Target, a DUF924-domain-containing protein from Pleosporales: MLTRLAIRTPLRFLTSSLYLYSIRAPISQRTISTSSAFKLDPSLFNHTLYDRVISTWFPGVDTSGQELDMSVVKRWFMATPAERVALDTQCREAFSPALEAIGPDKYPDATARPFLDELHRIAERTGDVNSEEAAWTALSMTLLLDQIPRNIYRTNSGLQLVYNHYDRIAMHLVRTLLSSESPISRPDLHPVFRLSSPHRMWFYMPLIHSEDVADHDVVNGIVYELEKEVASLEGYKGTKMFIEGSNKSAREHRDILDRFGRYPHRNGALERDSTEEEKRFLEEGGATFGVAQEKKEAAL

Starting design, a 76-residue minibinder: DEEELLKKFLKKIEKIIKKFIRQLKKADPNDEMEIESIIANFNFEVAKALFVFRFDVNGGSFDDDDDDFAAFFSSN

Co-folded model of the target and the binder:
């Protein structure tokens, strides 16, 4: 079956705005007092949880970047129905208690601050803001907030939790981690996986999920520098292949935002009325990214 | 070089199609989950073969204007 629809906008033309955005908009300008509100339960949010996220998401995946494990790519993006149900079940059993503990009923204004504070404490304990433990923990937190909710919450009401609550926390986390306000060194640049794009690119996924094109510009700038780095290297076929695939996906996401200013595939879950152009896009097989489009309540 | 890559790709596609047909012939037509899995596995193997072929033909370089593969790494 032929792949649908073209990407129009070259990524390279947007890189300079990424640096200006990242420099000019520090998260620390917020003055929210949370003295009694939001903190992580250490019986749930601990080293065991974070290790479980990594082992669940990267079973047997090394960090060399030399070859691409296509079985893990299948697991993430092209699973059979049975494989998808199995991974979703594993995610619910392992991670639902942690996600529910920080859910919008308890913490409607949750931010990434407790996660950033935990990363800061790891850096203090290890004496190293560029510690490998901090980098892995940051990756675990990113997946827990951005990807794991997508495996658990597949109904329209569940997707409202994803788009309105967990995505907001994930975006705050990675915007901060990729900025000068980070409590640790850039975890995506840590030597343990700097040249393993199957690990590294997950740090950028919360920004690709954003409907704000400034977030996409940040990713474009980072990936442009990564592409330059790996182009000068012999080997790293796995890293090069995954970058190419991720870039095509990122271009598809960006073209939709350039065209509509938002993701039409989310309209059902968010109870947003589709424009006539958006309806036509969706009817013509436009990208839905695995989100059911038929009817809001019939999507089970 | 390119011709050799194309021959390997077409031979891989032939094997994938033969396996797909064999699996469909053996499957219980009333087992919807089994049929969907066979189709999903077929789609994955084709996508993988095409991706590897396109990457190898391009010498491992990125092509800014190539939009044929946009869906393969679609994020949830």

The site is mostly helical. The binder's second helix lies along target Met70, Lys74, Met78, Thr80 and Pro81, and continues to Lys237 and Met241. Its C-terminal loop passes target Val73 and Phe77 and ends near Met205, His209 and Arg150. All structures and binding effects here are computed, not measured, and may be mistaken.

## Asp64→Glu

Modeling suggests that with Asp64→Glu the binder retains its affinity. Loop residue Asp64 only grazes target Arg251, and the longer glutamate finds no steady partner, so little appears to be at stake.

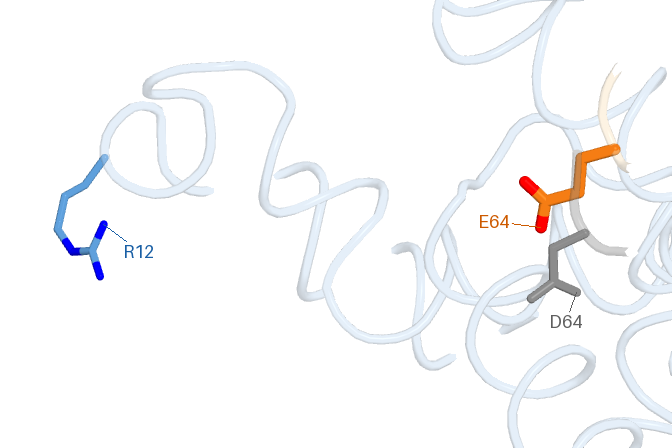
Asp64→Glu with target Arg12; close-ups show the old side chain in gray, the new one in orange and target residues in blue. Dashes in these pictures mark polar contacts in a single prediction; the text counts only contacts that most of the models share.

## Met33→Trp + Phe44→Gln

The predicted interface after Met33→Trp + Phe44→Gln is far less stable, and no reliable pose emerges. In the parent's second helix, Met33 rests on target Pro81, and Phe44 on Met70, Lys74 and Met78. Polar glutamine may suit that methionine-rich patch poorly, though the bulky tryptophan could also be responsible.

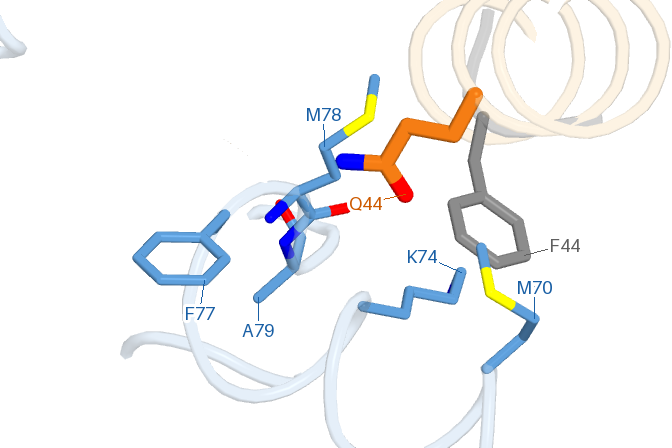
Phe44→Gln, laid onto the parent's pose, with target Met70, Lys74 and Met78.

## Glu36→Pro + Ser37→Phe + Asp63→Glu

For the Glu36→Pro + Ser37→Phe + Asp63→Glu variant, predicted affinity declines sharply, and the binder cannot be placed with confidence. In the parent, Glu36 skims target Pro81, Ser37 sits against Thr80, and loop residue Asp63 has no steady contact. Proline may disrupt the second helix, or phenylalanine may crowd Thr80; the effects cannot be separated.

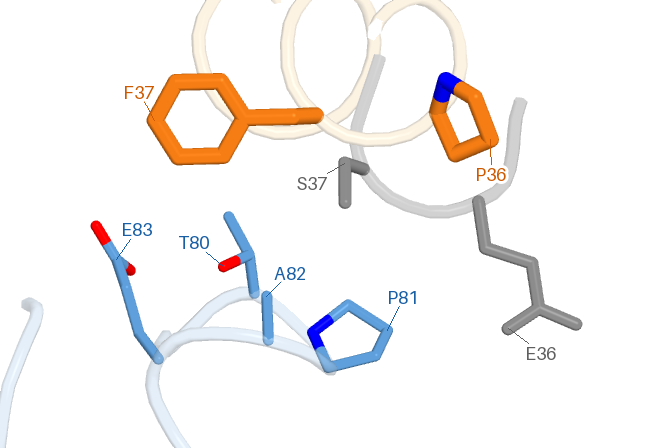
Ser37→Phe and Glu36→Pro with target Thr80, Pro81 and Ala82.

## Phe72→Met + Phe73→Arg

Under Phe72→Met + Phe73→Arg, predicted binding is essentially unaffected. In the parent's loop, Phe72 covers target Met70, Val73 and Met78, while Phe73 contacts Val73, Phe77, Phe242 and Gly245. The pose shifts, bringing Met72 onto target Phe77 and Arg73 onto Phe289. The loop may compensate by finding other surfaces.

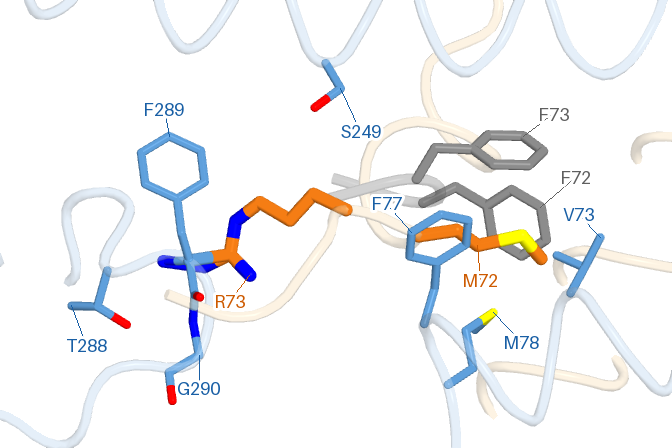
Phe73→Arg and Phe72→Met with target Val73, Phe77, Met78 and Phe289.

## Asp68→Gln

The computed effect of Asp68→Gln on binding is neutral. Neither side chain at this loop position holds a target contact, which probably explains why removing the charge matters little.

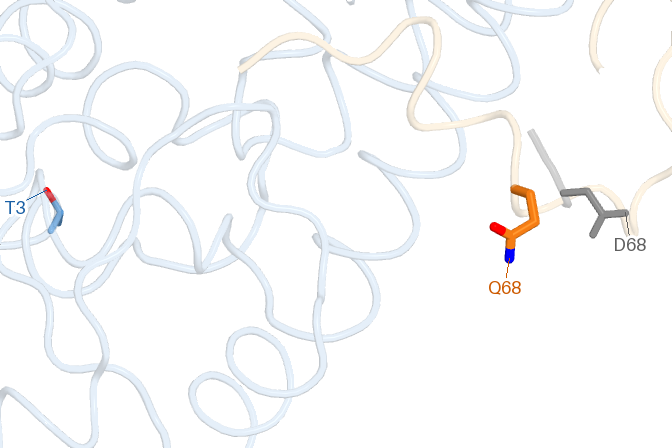
Asp68→Gln with target Thr3.

## Ser37→Asn

In terms of predicted binding, Ser37→Asn improves on the parent. Asparagine keeps serine's contact with target Thr80 and adds a hydrogen bond to the backbone of Ala82. Its longer polar side chain apparently reaches from the second helix to a partner that serine misses. This variant becomes the parent.

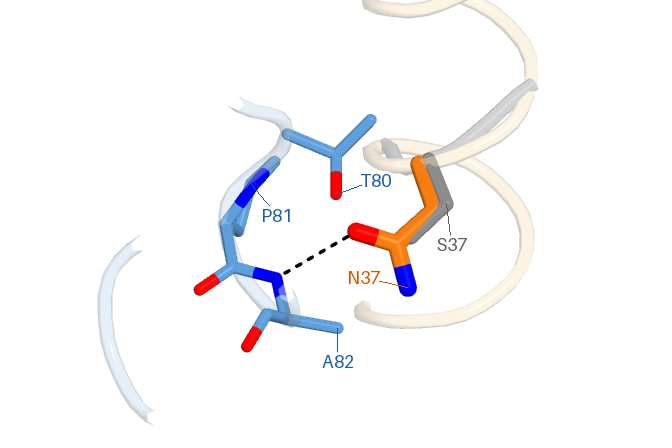
Ser37→Asn with target Thr80, Pro81 and Ala82.

## Asn76→Asp

Modeling suggests that affinity stays about level upon Asn76→Asp. The binder's terminal asparagine hydrogen-bonds to target Arg150; aspartate forms salt bridges with Arg150 and Arg266 and a hydrogen bond to His265. These additions bring no clear benefit, perhaps because fixing a flexible end and stripping water from charges carry costs.

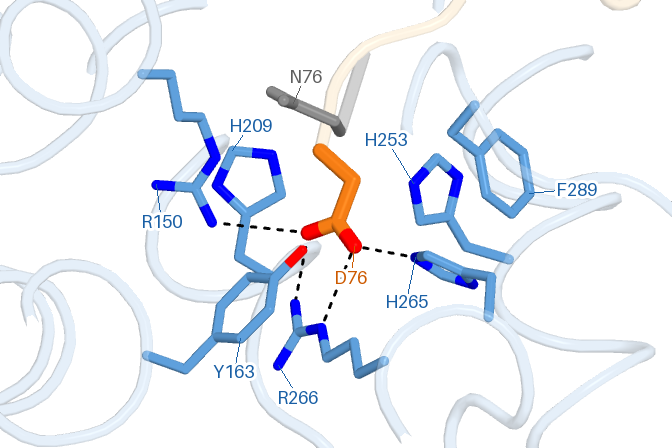
Asn76→Asp with target Arg150, His265 and Arg266.

## Met33→Phe + Ser61→Lys

The modeled interface after Met33→Phe + Ser61→Lys is more stable. Met33 has no steady contact in this parent, whereas Phe33 lies against target Pro81 and Ala82, and binder Asn37 gains a hydrogen bond to Thr80. In the loop, Ser61 brushes target Glu244, and Lys61 brushes both Glu227 and Glu244. Ring packing on proline and charge attraction could each contribute. Both mutations are carried forward.

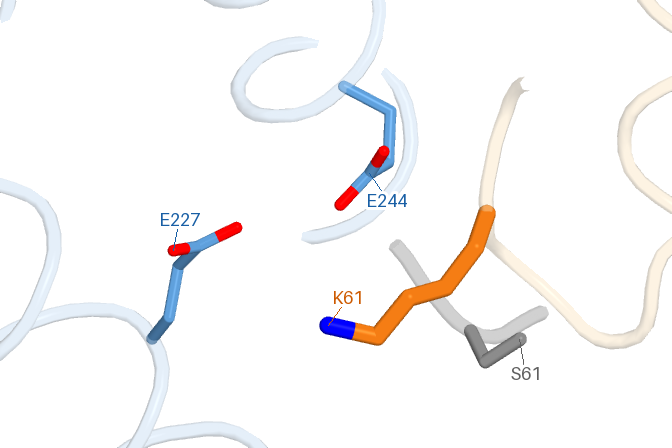
Ser61→Lys, with the old binder laid onto the new pose, and target Glu227 and Glu244.

## Asn43→Leu + Ser75→Trp

For the Asn43→Leu + Ser75→Trp variant, predicted affinity holds steady. Helix position 43 hardly reaches target Met78 with either residue. Trp75 keeps serine's contact with target Met205 and adds Phe77, Ile208 and Ser246, but gives up the hydrogen bond to His209. Binder Asn76 also loses a hydrogen bond to Arg150, so gains and losses may cancel.

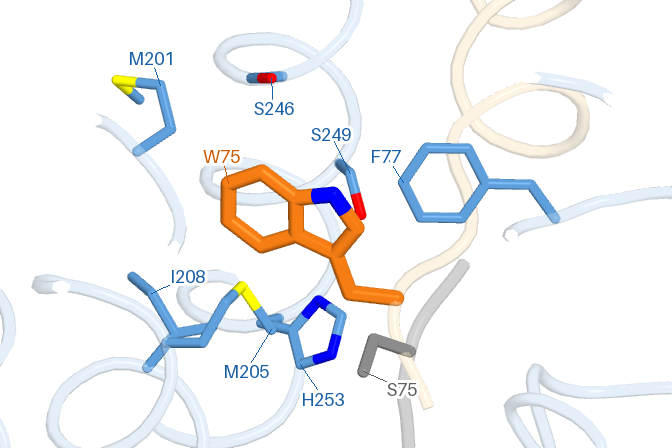
Ser75→Trp with target Phe77, Met205, Ile208 and Ser246.

## Phe44→His

Under Phe44→His, predicted binding is much worse. Histidine still touches target Met78 and hydrogen-bonds to its backbone, but lets go of Met70 and Lys74. Binder Ala47 loses Met78 as well. The patch seems to need a broad nonpolar side chain, which a smaller polar ring cannot replace even with a new hydrogen bond.

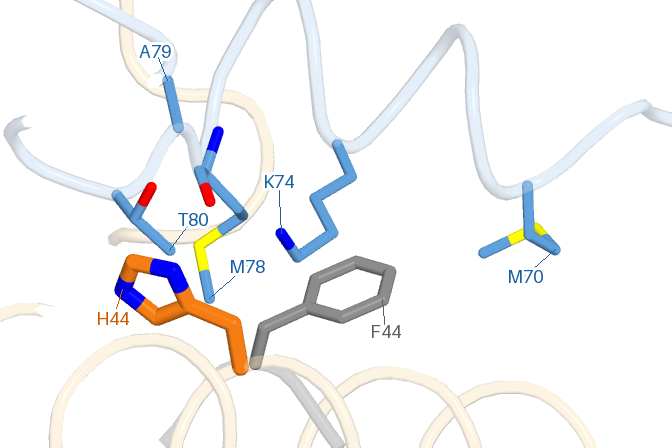
Phe44→His with target Met70, Lys74 and Met78.

## Phe55→Met + Asp56→Gln + Phe73→Leu

The computed effect of Phe55→Met + Asp56→Gln + Phe73→Leu on binding is unfavorable. In the second helix, Met55 keeps target Lys237 and Met241 but drops Lys240 and Glu244, and neutral Gln56 forfeits the salt bridge to Lys237. Leu73 keeps target Phe242 and Gly245 but loses Val73, Phe77 and the backbone bond to Ser249. The pose shifts, and any of these losses could matter.

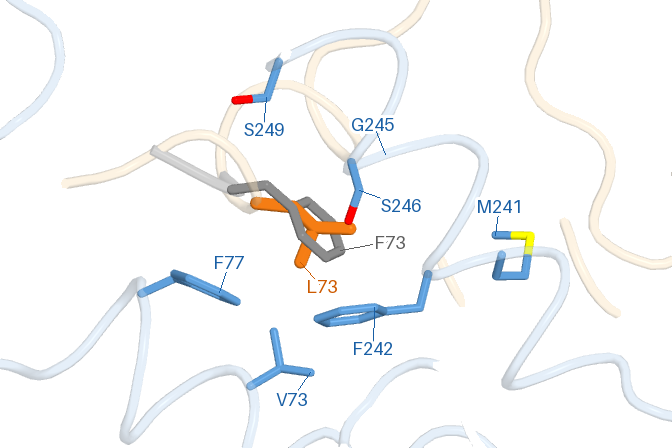
Phe73→Leu with target Val73, Phe77, Phe242 and Gly245.

## Phe62→Leu + Phe72→Leu + Ser75→Ile

For predicted binding, Phe62→Leu + Phe72→Leu + Ser75→Ile is a step up from the parent. Leu62 stays against target Glu244 and adds a backbone hydrogen bond to it. Leu72 preserves the contacts with target Met70, Val73 and Met78. Ile75 keeps Met205 and trades the hydrogen bond to His209 for packing on Ser249 and His253, plus a backbone bond to Ser249. Aliphatic side chains may seat the loop better, although binder Asn76 loses some contacts. All three mutations enter the parent, with none individually credited.

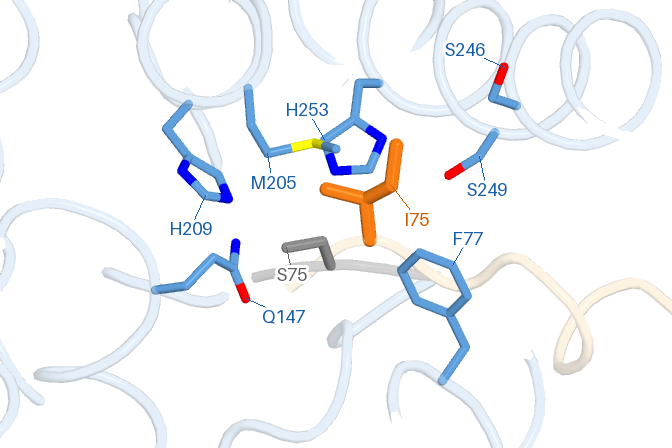
Ser75→Ile with target Met205, His209, Ser249 and His253.

## Ile13→Met + Asn30→Asp

Modeling suggests that Ile13→Met + Asn30→Asp leaves affinity much as it was. Position 13 lies in the first helix and position 30 in a loop, and neither holds a target contact before or after.

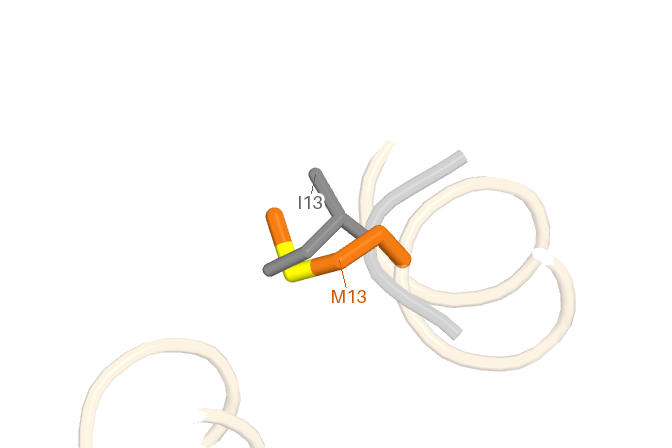
Ile13→Met, with no target residue close enough to draw.

## Asn41→Asp + Phe51→Leu

After Asn41→Asp + Phe51→Leu, both in the second helix, the predicted interface is less stable. Asp41 turns a hydrogen bond with target Lys74 into a salt bridge, but puts a negative charge near Glu83. Leu51 keeps target Met241 and adds Met70, while binder Phe55 loses Glu244 and Phe73 loses Val73. Repulsion or looser packing could be the cause.

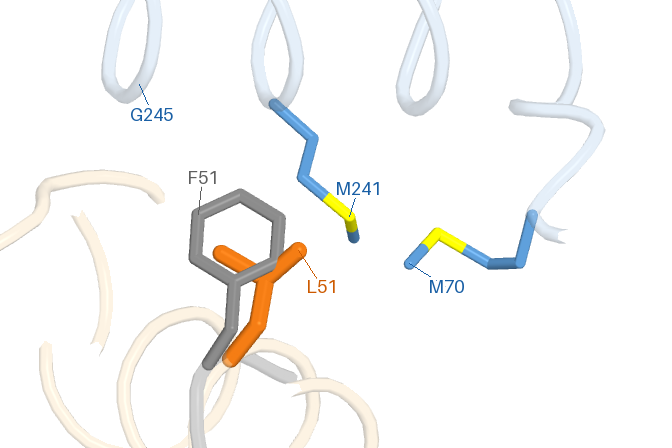
Phe51→Leu with target Met70, Met241 and Gly245.

## Lys48→Gln

For the Lys48→Gln variant, computed affinity barely moves. Both side chains lean from the second helix onto target Met70, suggesting that this contact depends on their carbon stems more than on charge.

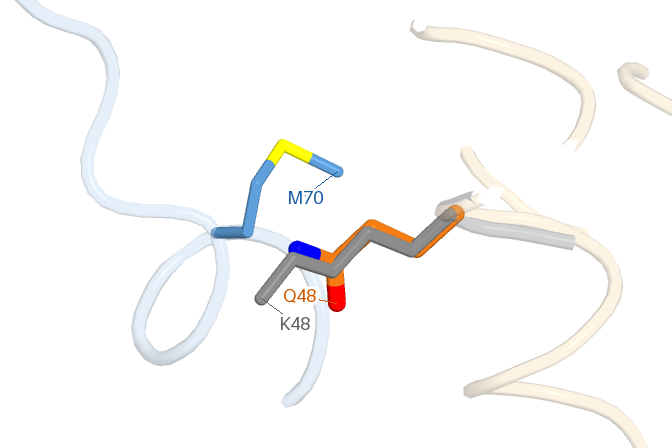
Lys48→Gln with target Met70.

## Phe51→Leu

Under Phe51→Leu alone, predicted binding is worse. Leucine again touches target Met70 as well as Met241, but binder Ala71 loses Met78 and Ile75 loses His253. Local contacts do not explain the decline; the larger, flat ring may fit Met241 better and help position the rest of the binder.

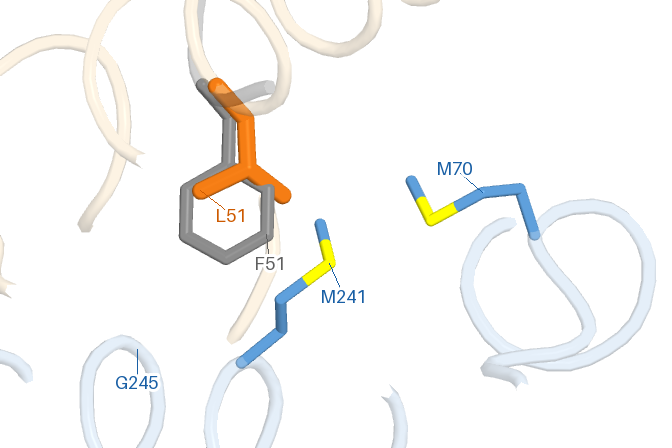
Phe51→Leu with target Met70, Met241 and Gly245.

## Lys48→Gln + Phe51→Leu

The predicted effect of Lys48→Gln + Phe51→Leu is to weaken binding. Gln48 stays on target Met70, and Leu51 again spans Met70 and Met241. Binder Phe55 loses its packing on Glu244, and Leu62 its backbone bond to that residue. The single variants point to Leu51 as the likely cause.

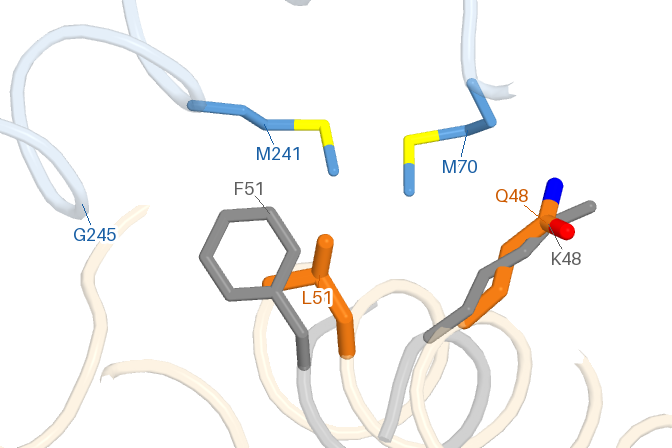
Phe51→Leu and Lys48→Gln with target Met70, Met241 and Gly245.

## Final design and target preferences

The best design carries Met33→Phe + Ser37→Asn + Ser61→Lys + Phe62→Leu + Phe72→Leu + Ser75→Ile. It has a confidently modeled interface and is predicted to bind far better than the starting design.

Final sequence: DEEELLKKFLKKIEKIIKKFIRQLKKADPNDEFEIENIIANFNFEVAKALFVFRFDVNGGKLDDDDDDFAALFSIN

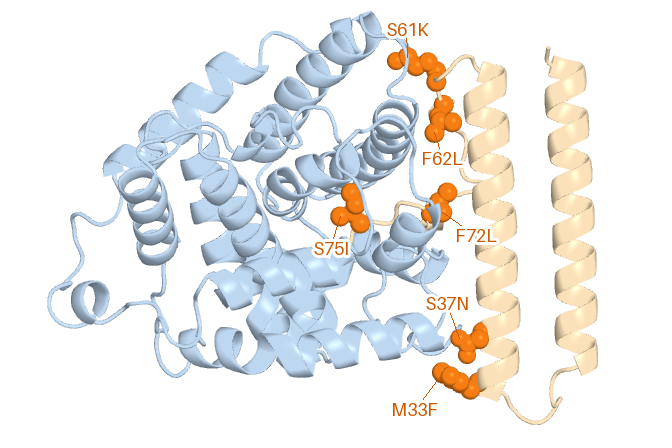
The final complex, with the target in pale blue, the binder in pale orange and the mutated side chains as orange spheres.

The predictions favor a second helix anchored by phenylalanines: binder Phe44 on target Met70, Lys74 and Met78, and Phe51 on Met241. They also favor binder Asn37, which hydrogen-bonds to target Thr80 and the Ala82 backbone. Support for Phe33 on target Pro81, and for keeping Phe55 and Asp56 at target Lys237, comes only from combined mutations.

In the loop, the favored design pairs Lys61 with target Glu244 in a salt bridge and uses aliphatic residues at 62, 72 and 75, also tested only in combination. Binder Phe73 lies against target Phe77 and Phe242, though this stretch can accommodate another arrangement. Positions 48, 64, 68 and 76 tolerate the polar swaps tried.

The predictions argue against a polar residue at 44, leucine at 51, and proline at 36 together with a bulky residue at 37. Added hydrogen bonds and salt bridges do not reliably improve predicted binding, and are best sought with the aromatic anchors left in place.